# Designing a nanobody against a Micromonospora DUF6205 protein

The target is a DUF6205 family protein from Micromonospora, possibly a single domain of it. The binder is a nanobody, numbered sequentially along its chain rather than by an antibody scheme. Every structure and outcome here is a prediction, and no binding measurement lies behind any of them.

Target sequence: MGYDTRVTGAILISPPIPYAVLAGSRFLGWPYRRFVDKDCVLRVVEQVPEGGDGSLVRRVADAIVPAVQGPYSAHRLVDDVQDVLRIYGAERTFTGRLTCLGEEAGDIWRLEIHEGQAVRVEPRLVWPDGTEGLTP

Starting nanobody: EVQLVESGGGQVETGGSLRLSCQASGSTFSRYAMAWFRQRPGKEREFVATISGDGSYTTYGSSVKGRFTISRDNAKSTVYLQMNSLKPEDTAVYYCYADTLSDDSWGQGTQVTVSS

Computed backbone of the complex, before any changes:
């Protein structure tokens, strides 16, 4: 095994993407696609539209989530999320973040959405007296 | 199991219009979202339009928004794609798709050719 990262969290999609838009997408995970070759997938849920009679159920993708529960090689995570934004992002808002914990101590970062772009953000270590961790 | 048959394809001049139809067979058509996809020469299949089961919600691909209109007639188990202001770039095989919640169903496709 190479270097693994545990990825948690979700990037929420508003309005959600109707499943029909996603037919055949490589960003679908199990059970909609047997083989997943991306570092993120779209979370598909069933939805009963508000105000309907309850007989109309639809599938939508409401979030971008990690491709694997647990540790995995996530070296393309930022690129794959960026591809989702590029392909499906028109007229949609993406909120939230993914939190990434690598194997080595201090390897902590987030994937955030800034102005429609997927970006890696690293935390700053700040002591109670306000000094940063790299300051003697 | 849902079977889908597209029709209405053909050749048309730039700026012209066509109306595609997709006849569904099988069970409860009105419960399923329907969509059109297309495959242009040398390209992957791409999303064109979708409509919810009751017709209340539609979405379009950016390259066709404003020119194409999806609609459905649940009494006839049919979904339509009205294609206006056609361009040579719209030349493709158009596929009907049904989101049946348990199985995905695709039609065999109908050819649309837009001449300059």
């Amino acid at each position: 095994m190479g270097y693994d990262t545990r990825v948690t969290g979700a990037i929420l999609i508003s309005p959600p993407i109707p499943y029909a838009v996603l037919a055949g997408s490589r960003f679908l995970g199990w059970p909609y696609r047997r083989f997943v070759d991306k570092d993120c997938v779209l979370r598909v849920v069933e939805q009963v539209p508000e105000g309907g009679d309850g007989s109309l159920v639809r599938r939508v993708a409401d979030a971008i989530v990690p491709a694997v529960q647990g540790p995995y090689s996530a070296h393309r995570l930022v690129d794959d999320v960026q591809d989702v934004l590029r392909i499906y992002g028109a007229e949609r808002t993406f909120t939230g973040r993914l939190t990434c914990l690598g194997e080595e101590a201090g390897d902590i970062w987030r994937l955030e959405i800034h102005e429609g772009q997927a970006v890696r953000v690293e935390p700053r270590l700040v002591w109670p007296d306000g000094t940063e961790g790299l300051t003697p | 199991e849902v079977q889908l048959v597209e029709s209405g394809g053909g050749q048309v001049e730039t700026g012209g219009s066509l109306r595609l139809s997709c006849q569904a067979s099988g069970s409860t058509f009105s419960r399923y979202a329907m969509a059109w996809f297309r495959q242009r020469p040398g390209k992957e299949r791409e999303f064109v339009a979708t409509i919810s089961g009751d017709g209340s919600y539609t979405t379009y691909g950016s390259s066709v928004k404003g020119r194409f209109t999806i609609s459905r007639d649940n009494a006839k188990s049919t979904v339509y794609l009205q294609m206006n202001s056609l361009k040579p770039e719209d030349t493709a095989v158009y596929y009907c798709y049904a989101d049946t919640l348990s199985d995905d169903s695709w039609g065999q496709g109908t050819q649309v050719t837009v001449s300059s």

The site on the target includes a short helical stretch, Tyr19 to Val21, flanked by Pro18 and Ala23. Nearby, a loop from Ser55 to Val57 leads into a strand bearing Arg58 and Arg59, while Arg26, Glu91 and Arg92 sit in loops.

In the starting model, the binder's Phe37, Phe47, Tyr57, Tyr97 and Trp106 cover the region from target Pro18 to Ala23. Binder Asp99 and Asp104 form salt bridges with target Arg59, and binder Lys65 pairs with target Glu91. Each variant is built on the current lead, initially this design, and compared with it.

## Tyr97→Leu

Tyr97→Leu, in the binder's CDR3 loop, ranks worse. The tyrosine rests against target Ala20 and Ala23, whereas the leucine variant has no reliably predicted placement. Alanines leave a shallow surface that a broad ring may cover better than a shorter, branched side chain.

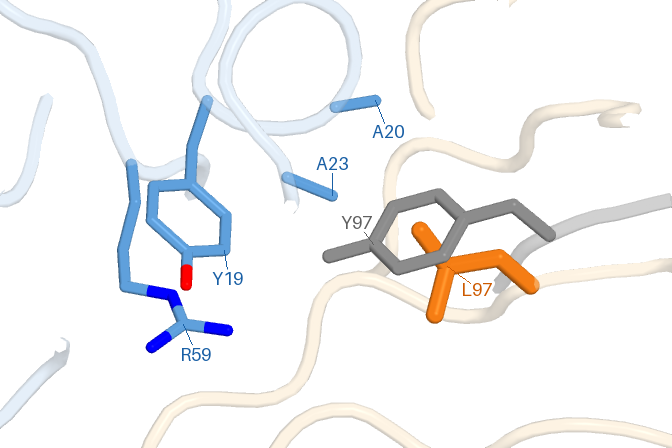
Tyr97→Leu near target Tyr19, Ala20, Ala23 and Arg59, with the old side chain gray, the new one orange and target residues blue. Dashes in these pictures mark polar contacts in a single prediction; only those that persist from model to model count as bonds in the text.

## Tyr97→Gln

Tyr97→Gln is computed to be unfavorable too. A flexible amide replaces the ring over the target's alanines, and the docking again becomes uncertain. Since neither a nonpolar nor a polar substitute matches tyrosine, its size and flat shape probably matter.

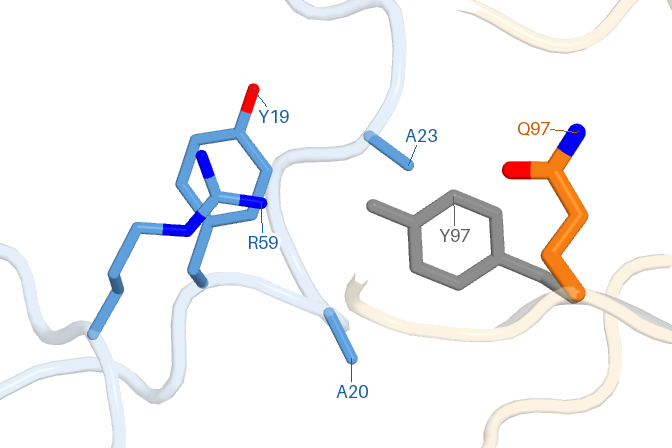
Tyr97→Gln laid onto the earlier pose, with target Tyr19, Ala20, Ala23 and Arg59.

## Asp99→Asn and Thr100→Asn

Together, Asp99→Asn and Thr100→Asn in CDR3 rank worse. In the lead, Asp99 pairs with target Arg59 and Thr100 only grazes it; the variant yields no dependable pose. Losing the negative charge is a plausible cause, but the swaps cannot be judged separately.

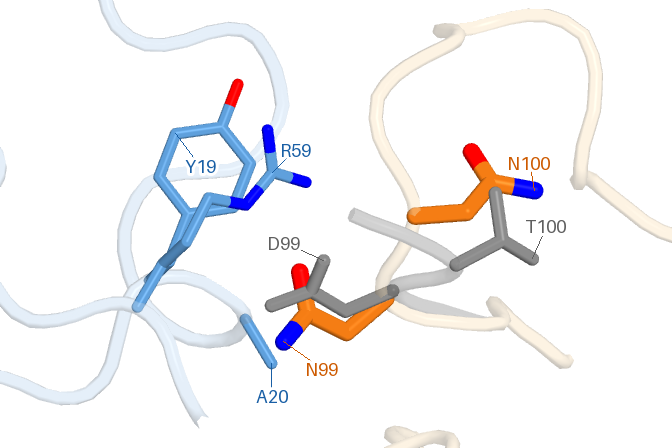
Asp99→Asn and Thr100→Asn laid onto the earlier pose, with target Tyr19, Ala20 and Arg59.

## Arg31→Ser and Asp99→Glu

The variant combining Arg31→Ser in CDR1 with Asp99→Glu ranks worse. Arg31 only brushes target Ser55 and Leu56 in the lead, and glutamate preserves the charge facing target Arg59, yet the complex becomes uncertain. The longer acid may fit poorly, or the arginine may matter more than its contacts suggest.

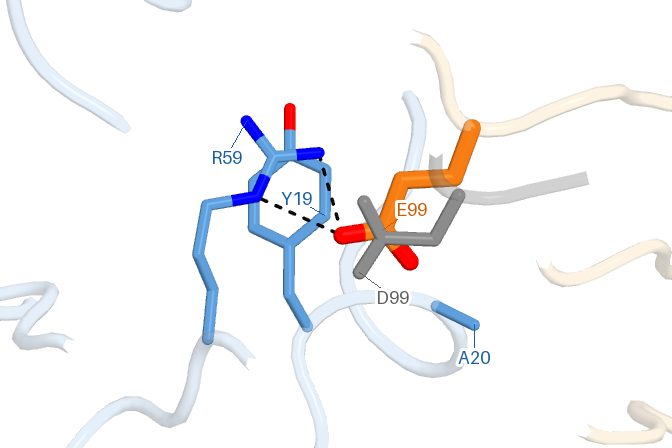
Asp99→Glu with target Tyr19, Ala20 and Arg59.

## Ala33→Asp

Ala33→Asp in CDR1 ranks better and becomes the current lead. Alanine has no consistent contact with the target, while aspartate lies against target Arg58. An acid beside this positively charged side chain is a likely source of the gain.

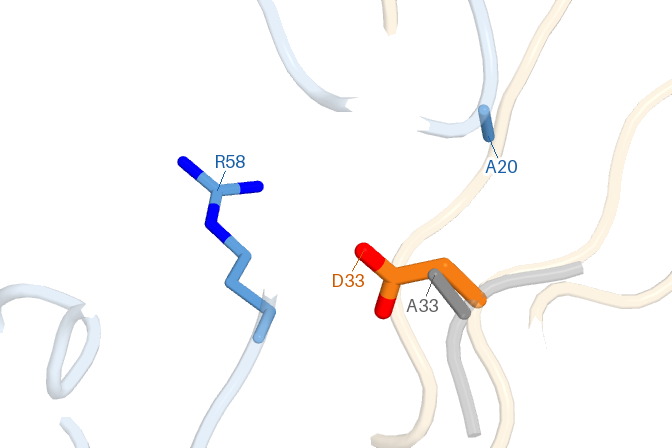
Ala33→Asp with target Ala20 and Arg58.

## Leu101→Trp and Asp104→Gln

Leu101→Trp with Asp104→Gln, both in CDR3, ranks far worse. In the lead, Leu101 nestles against target Arg58 and Arg59 and makes a backbone hydrogen bond to the latter, while Asp104 forms a salt bridge with that same arginine. The variant cannot be placed with confidence. Added bulk, lost charge or both could be responsible.

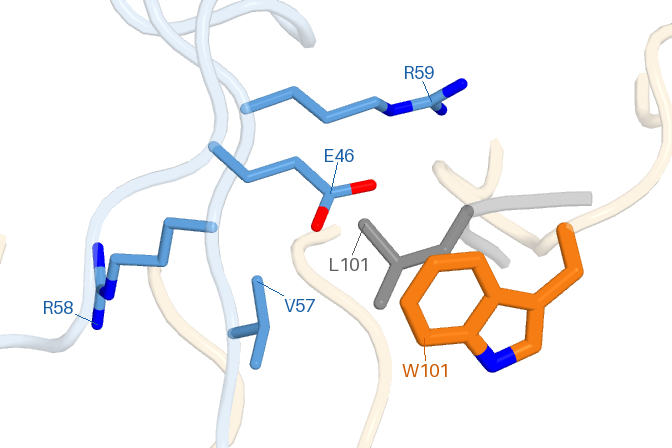
Leu101→Trp with target Glu46, Val57, Arg58 and Arg59.

## Leu101→Glu

Leu101→Glu alone is computed to be strongly unfavorable. Leucine's packing and backbone hydrogen bond give way to glancing contact with target Val57 and Arg59. An acid near arginines sounds attractive, but arginine also has a hydrocarbon stem, and this position seems to need a nonpolar side chain to lie against it.

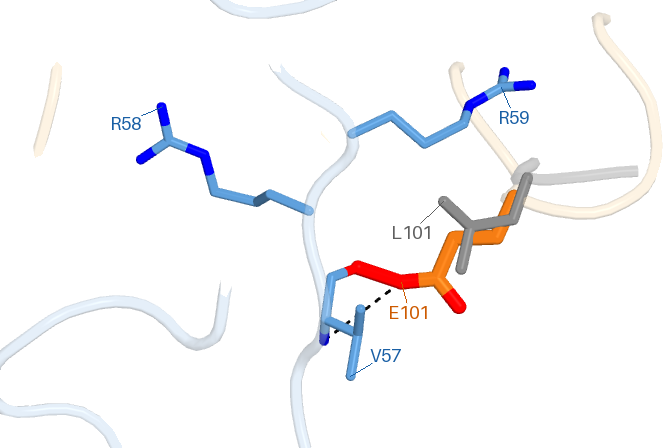
Leu101→Glu with target Val57, Arg58 and Arg59.

## Thr50→Phe and Asp99→Trp

Pairing Thr50→Phe in CDR2 with Asp99→Trp ranks far worse. Thr50 sits at the fringe of target Ala20 and Val21 in the lead, and no credible pose emerges for the variant. The large rings may crowd the helix, and tryptophan cannot keep the salt bridge to target Arg59.

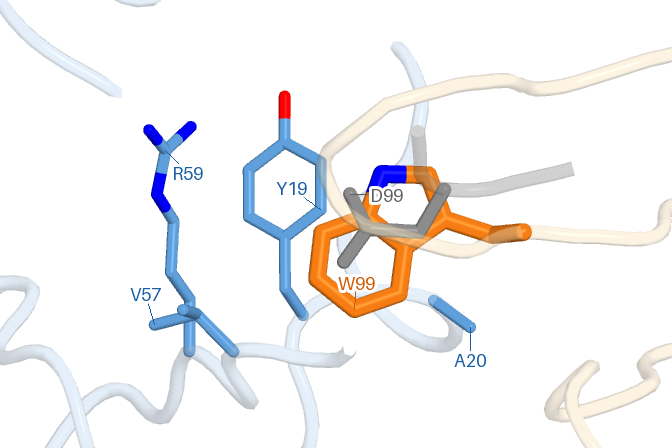
Asp99→Trp with target Tyr19, Ala20, Val57 and Arg59.

## Asp33→Leu and Asp104→Phe

Asp33→Leu plus Asp104→Phe is computed to be unfavorable. The nanobody docks differently: residue 33 leaves target Arg58 for Val21 and Tyr88, and Phe104 finds no stable partner in place of target Arg59. The two acids may help set the binder's orientation, though their shares are unknown.

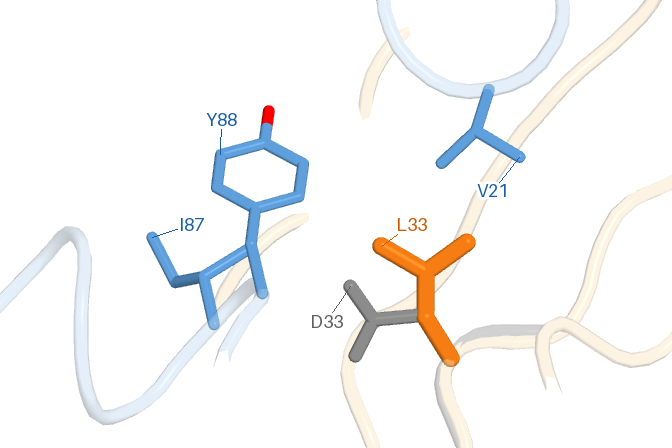
Asp33→Leu, with the old binder laid onto the new pose, near target Val21, Ile87 and Tyr88.

## Gly53→Pro and Tyr57→Ser

Gly53→Pro and Tyr57→Ser, both in CDR2, rank better together and are carried forward. Proline reaches target Leu56, with which glycine had no steady contact, while serine gives up the tyrosine's contact with target Pro18. Binder Thr50 also settles against target Val21. Proline may add nonpolar contact and stiffen the loop, but the credit belongs to the pair.

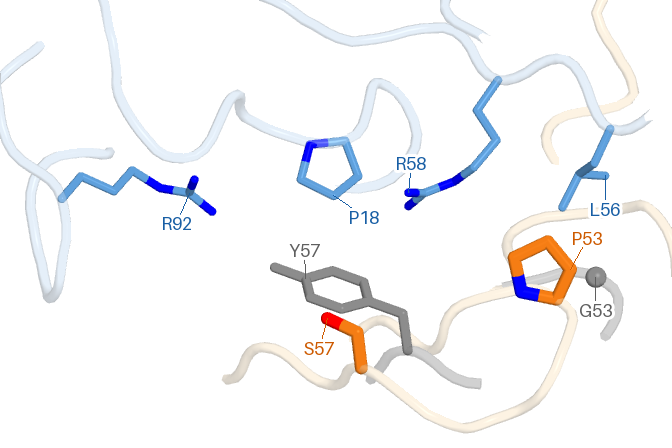
Gly53→Pro and Tyr57→Ser with target Pro18, Leu56, Arg58 and Arg92.

## Ser52→Lys and Asp99→Gln

Ser52→Lys in CDR2, combined with Asp99→Gln, ranks far worse. In the current lead, Ser52 skims target Arg58, and Asp99 rests on target Tyr19 while pairing with Arg59. The variant's placement is unresolved. Adding a positive charge and removing a negative one could both be costly beside these arginines.

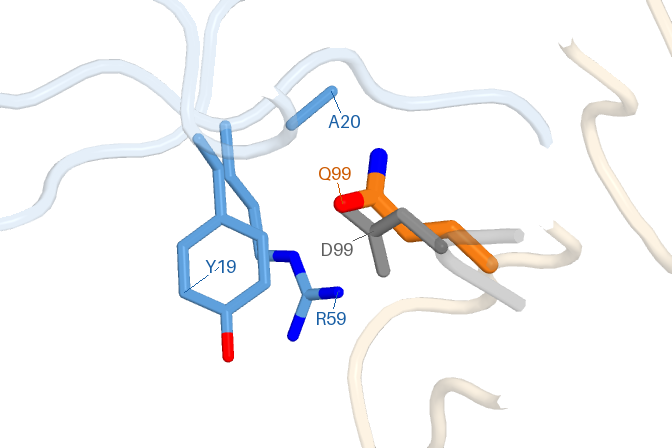
Asp99→Gln with target Tyr19, Ala20 and Arg59.

## Leu101→Ile

Leu101→Ile ranks about the same, so leucine stays. Leucine here contacts target Val57, Arg58 and Arg59; isoleucine keeps the arginines and shows a backbone hydrogen bond to Arg59. Set beside the glutamate result, this suggests that nonpolar character at this size matters more than exact branching.

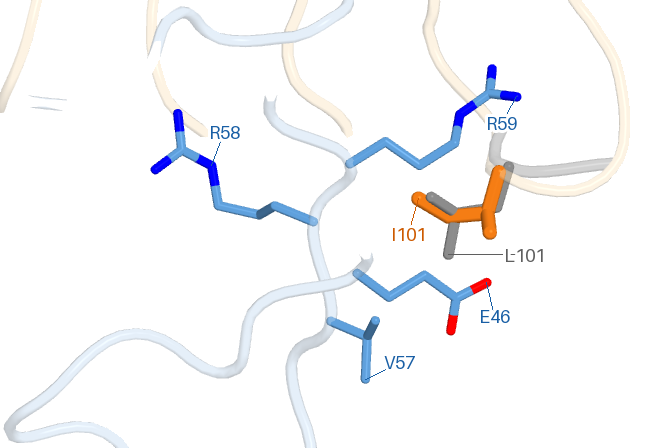
Leu101→Ile with target Glu46, Val57, Arg58 and Arg59.

## Asp99→Glu

On its own, Asp99→Glu is computed to be strongly unfavorable. Glutamate retains both the contact with target Tyr19 and the salt bridge to Arg59. Binder Thr100 gains a backbone hydrogen bond to that arginine, while binder Leu101 loses its packing against target Arg58. These contacts hardly explain so large a drop, although the extra methylene may displace the loop. The right charge is evidently not enough here.

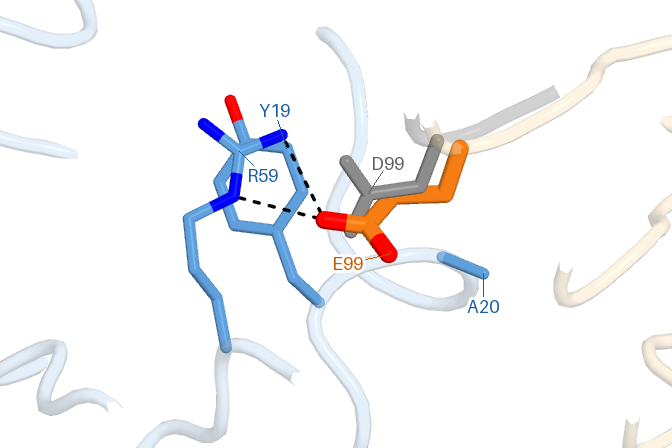
Asp99→Glu with target Tyr19, Ala20 and Arg59.

## Asp33→Leu and Pro53→Gly

The combination of Asp33→Leu and Pro53→Gly ranks far worse. In the current lead, Asp33 forms a salt bridge with target Arg58 and Pro53 leans on target Leu56. With both replaced, no trustworthy pose remains. This fits a role for these contacts without showing which matters more.

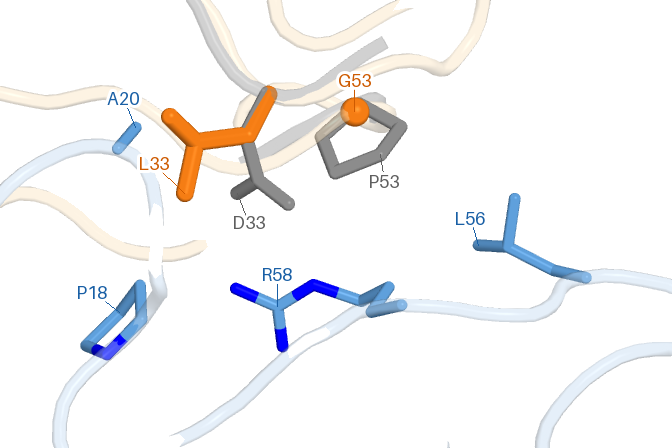
Asp33→Leu and Pro53→Gly laid onto the earlier pose, with target Pro18, Ala20, Leu56 and Arg58.

## Thr50→Ser and Thr59→Leu

Thr50→Ser with Thr59→Leu, both in CDR2, ranks better and is kept. The smaller serine eases away from target Val21. Binder residue 59, which as threonine only grazed target Arg92, now packs as leucine against target Pro18. Covering that nonpolar ring, earlier contacted by binder Tyr57, may explain the gain, though neither swap is tested alone.

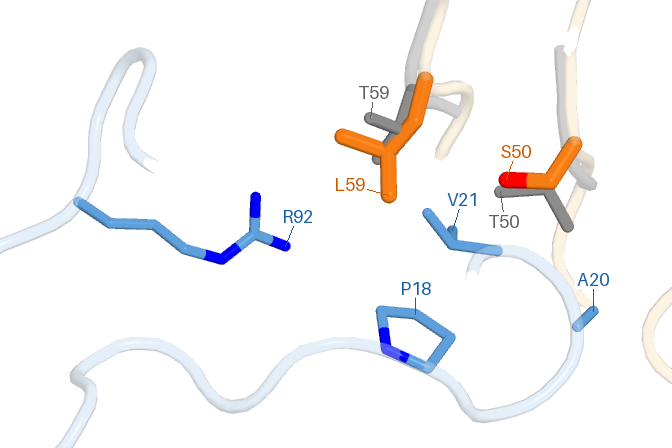
Thr50→Ser and Thr59→Leu with target Pro18, Ala20, Val21 and Arg92.

## The final design

This last variant is the best overall. It carries Ala33→Asp, Thr50→Ser, Gly53→Pro, Tyr57→Ser and Thr59→Leu, ranks far better than the start, and has a confidently predicted interface.

Final nanobody: EVQLVESGGGQVETGGSLRLSCQASGSTFSRYDMAWFRQRPGKEREFVASISPDGSSTLYGSSVKGRFTISRDNAKSTVYLQMNSLKPEDTAVYYCYADTLSDDSWGQGTQVTVSS

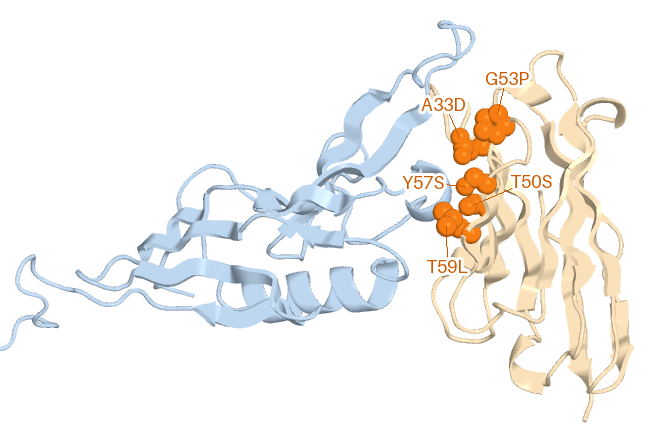
The whole final complex, with the target pale blue, the binder pale orange and side chains that differ from the start as orange spheres.

## What this target wants from a binder

The predictions favor acids facing the target's strand arginines: binder Asp33 for Arg58, and Asp99 and Asp104 for Arg59. Position 99 appears to need the short reach of aspartate, while Asp104 is only ever replaced alongside another swap. At binder position 101, leucine or isoleucine suits the stems of those arginines.

Over target Ala20 and Ala23, the predictions favor the ring of binder Tyr97. Binder Pro53 on target Leu56 and binder Leu59 on target Pro18 add nonpolar contact, each introduced together with a serine, at 57 and 50 respectively. The binder's framework completes the modelled interface, though it goes untested: Phe37 and Trp106 cover target Ala23, Phe47 covers Val21, and Glu44 and Lys65 pair with Arg26 and Glu91.

The predictions argue against leucine or glutamine at binder position 97 and against glutamate at 99 or 101. Combinations that remove the arginine-facing acids, with or without bulky rings nearby, also consistently rank worse.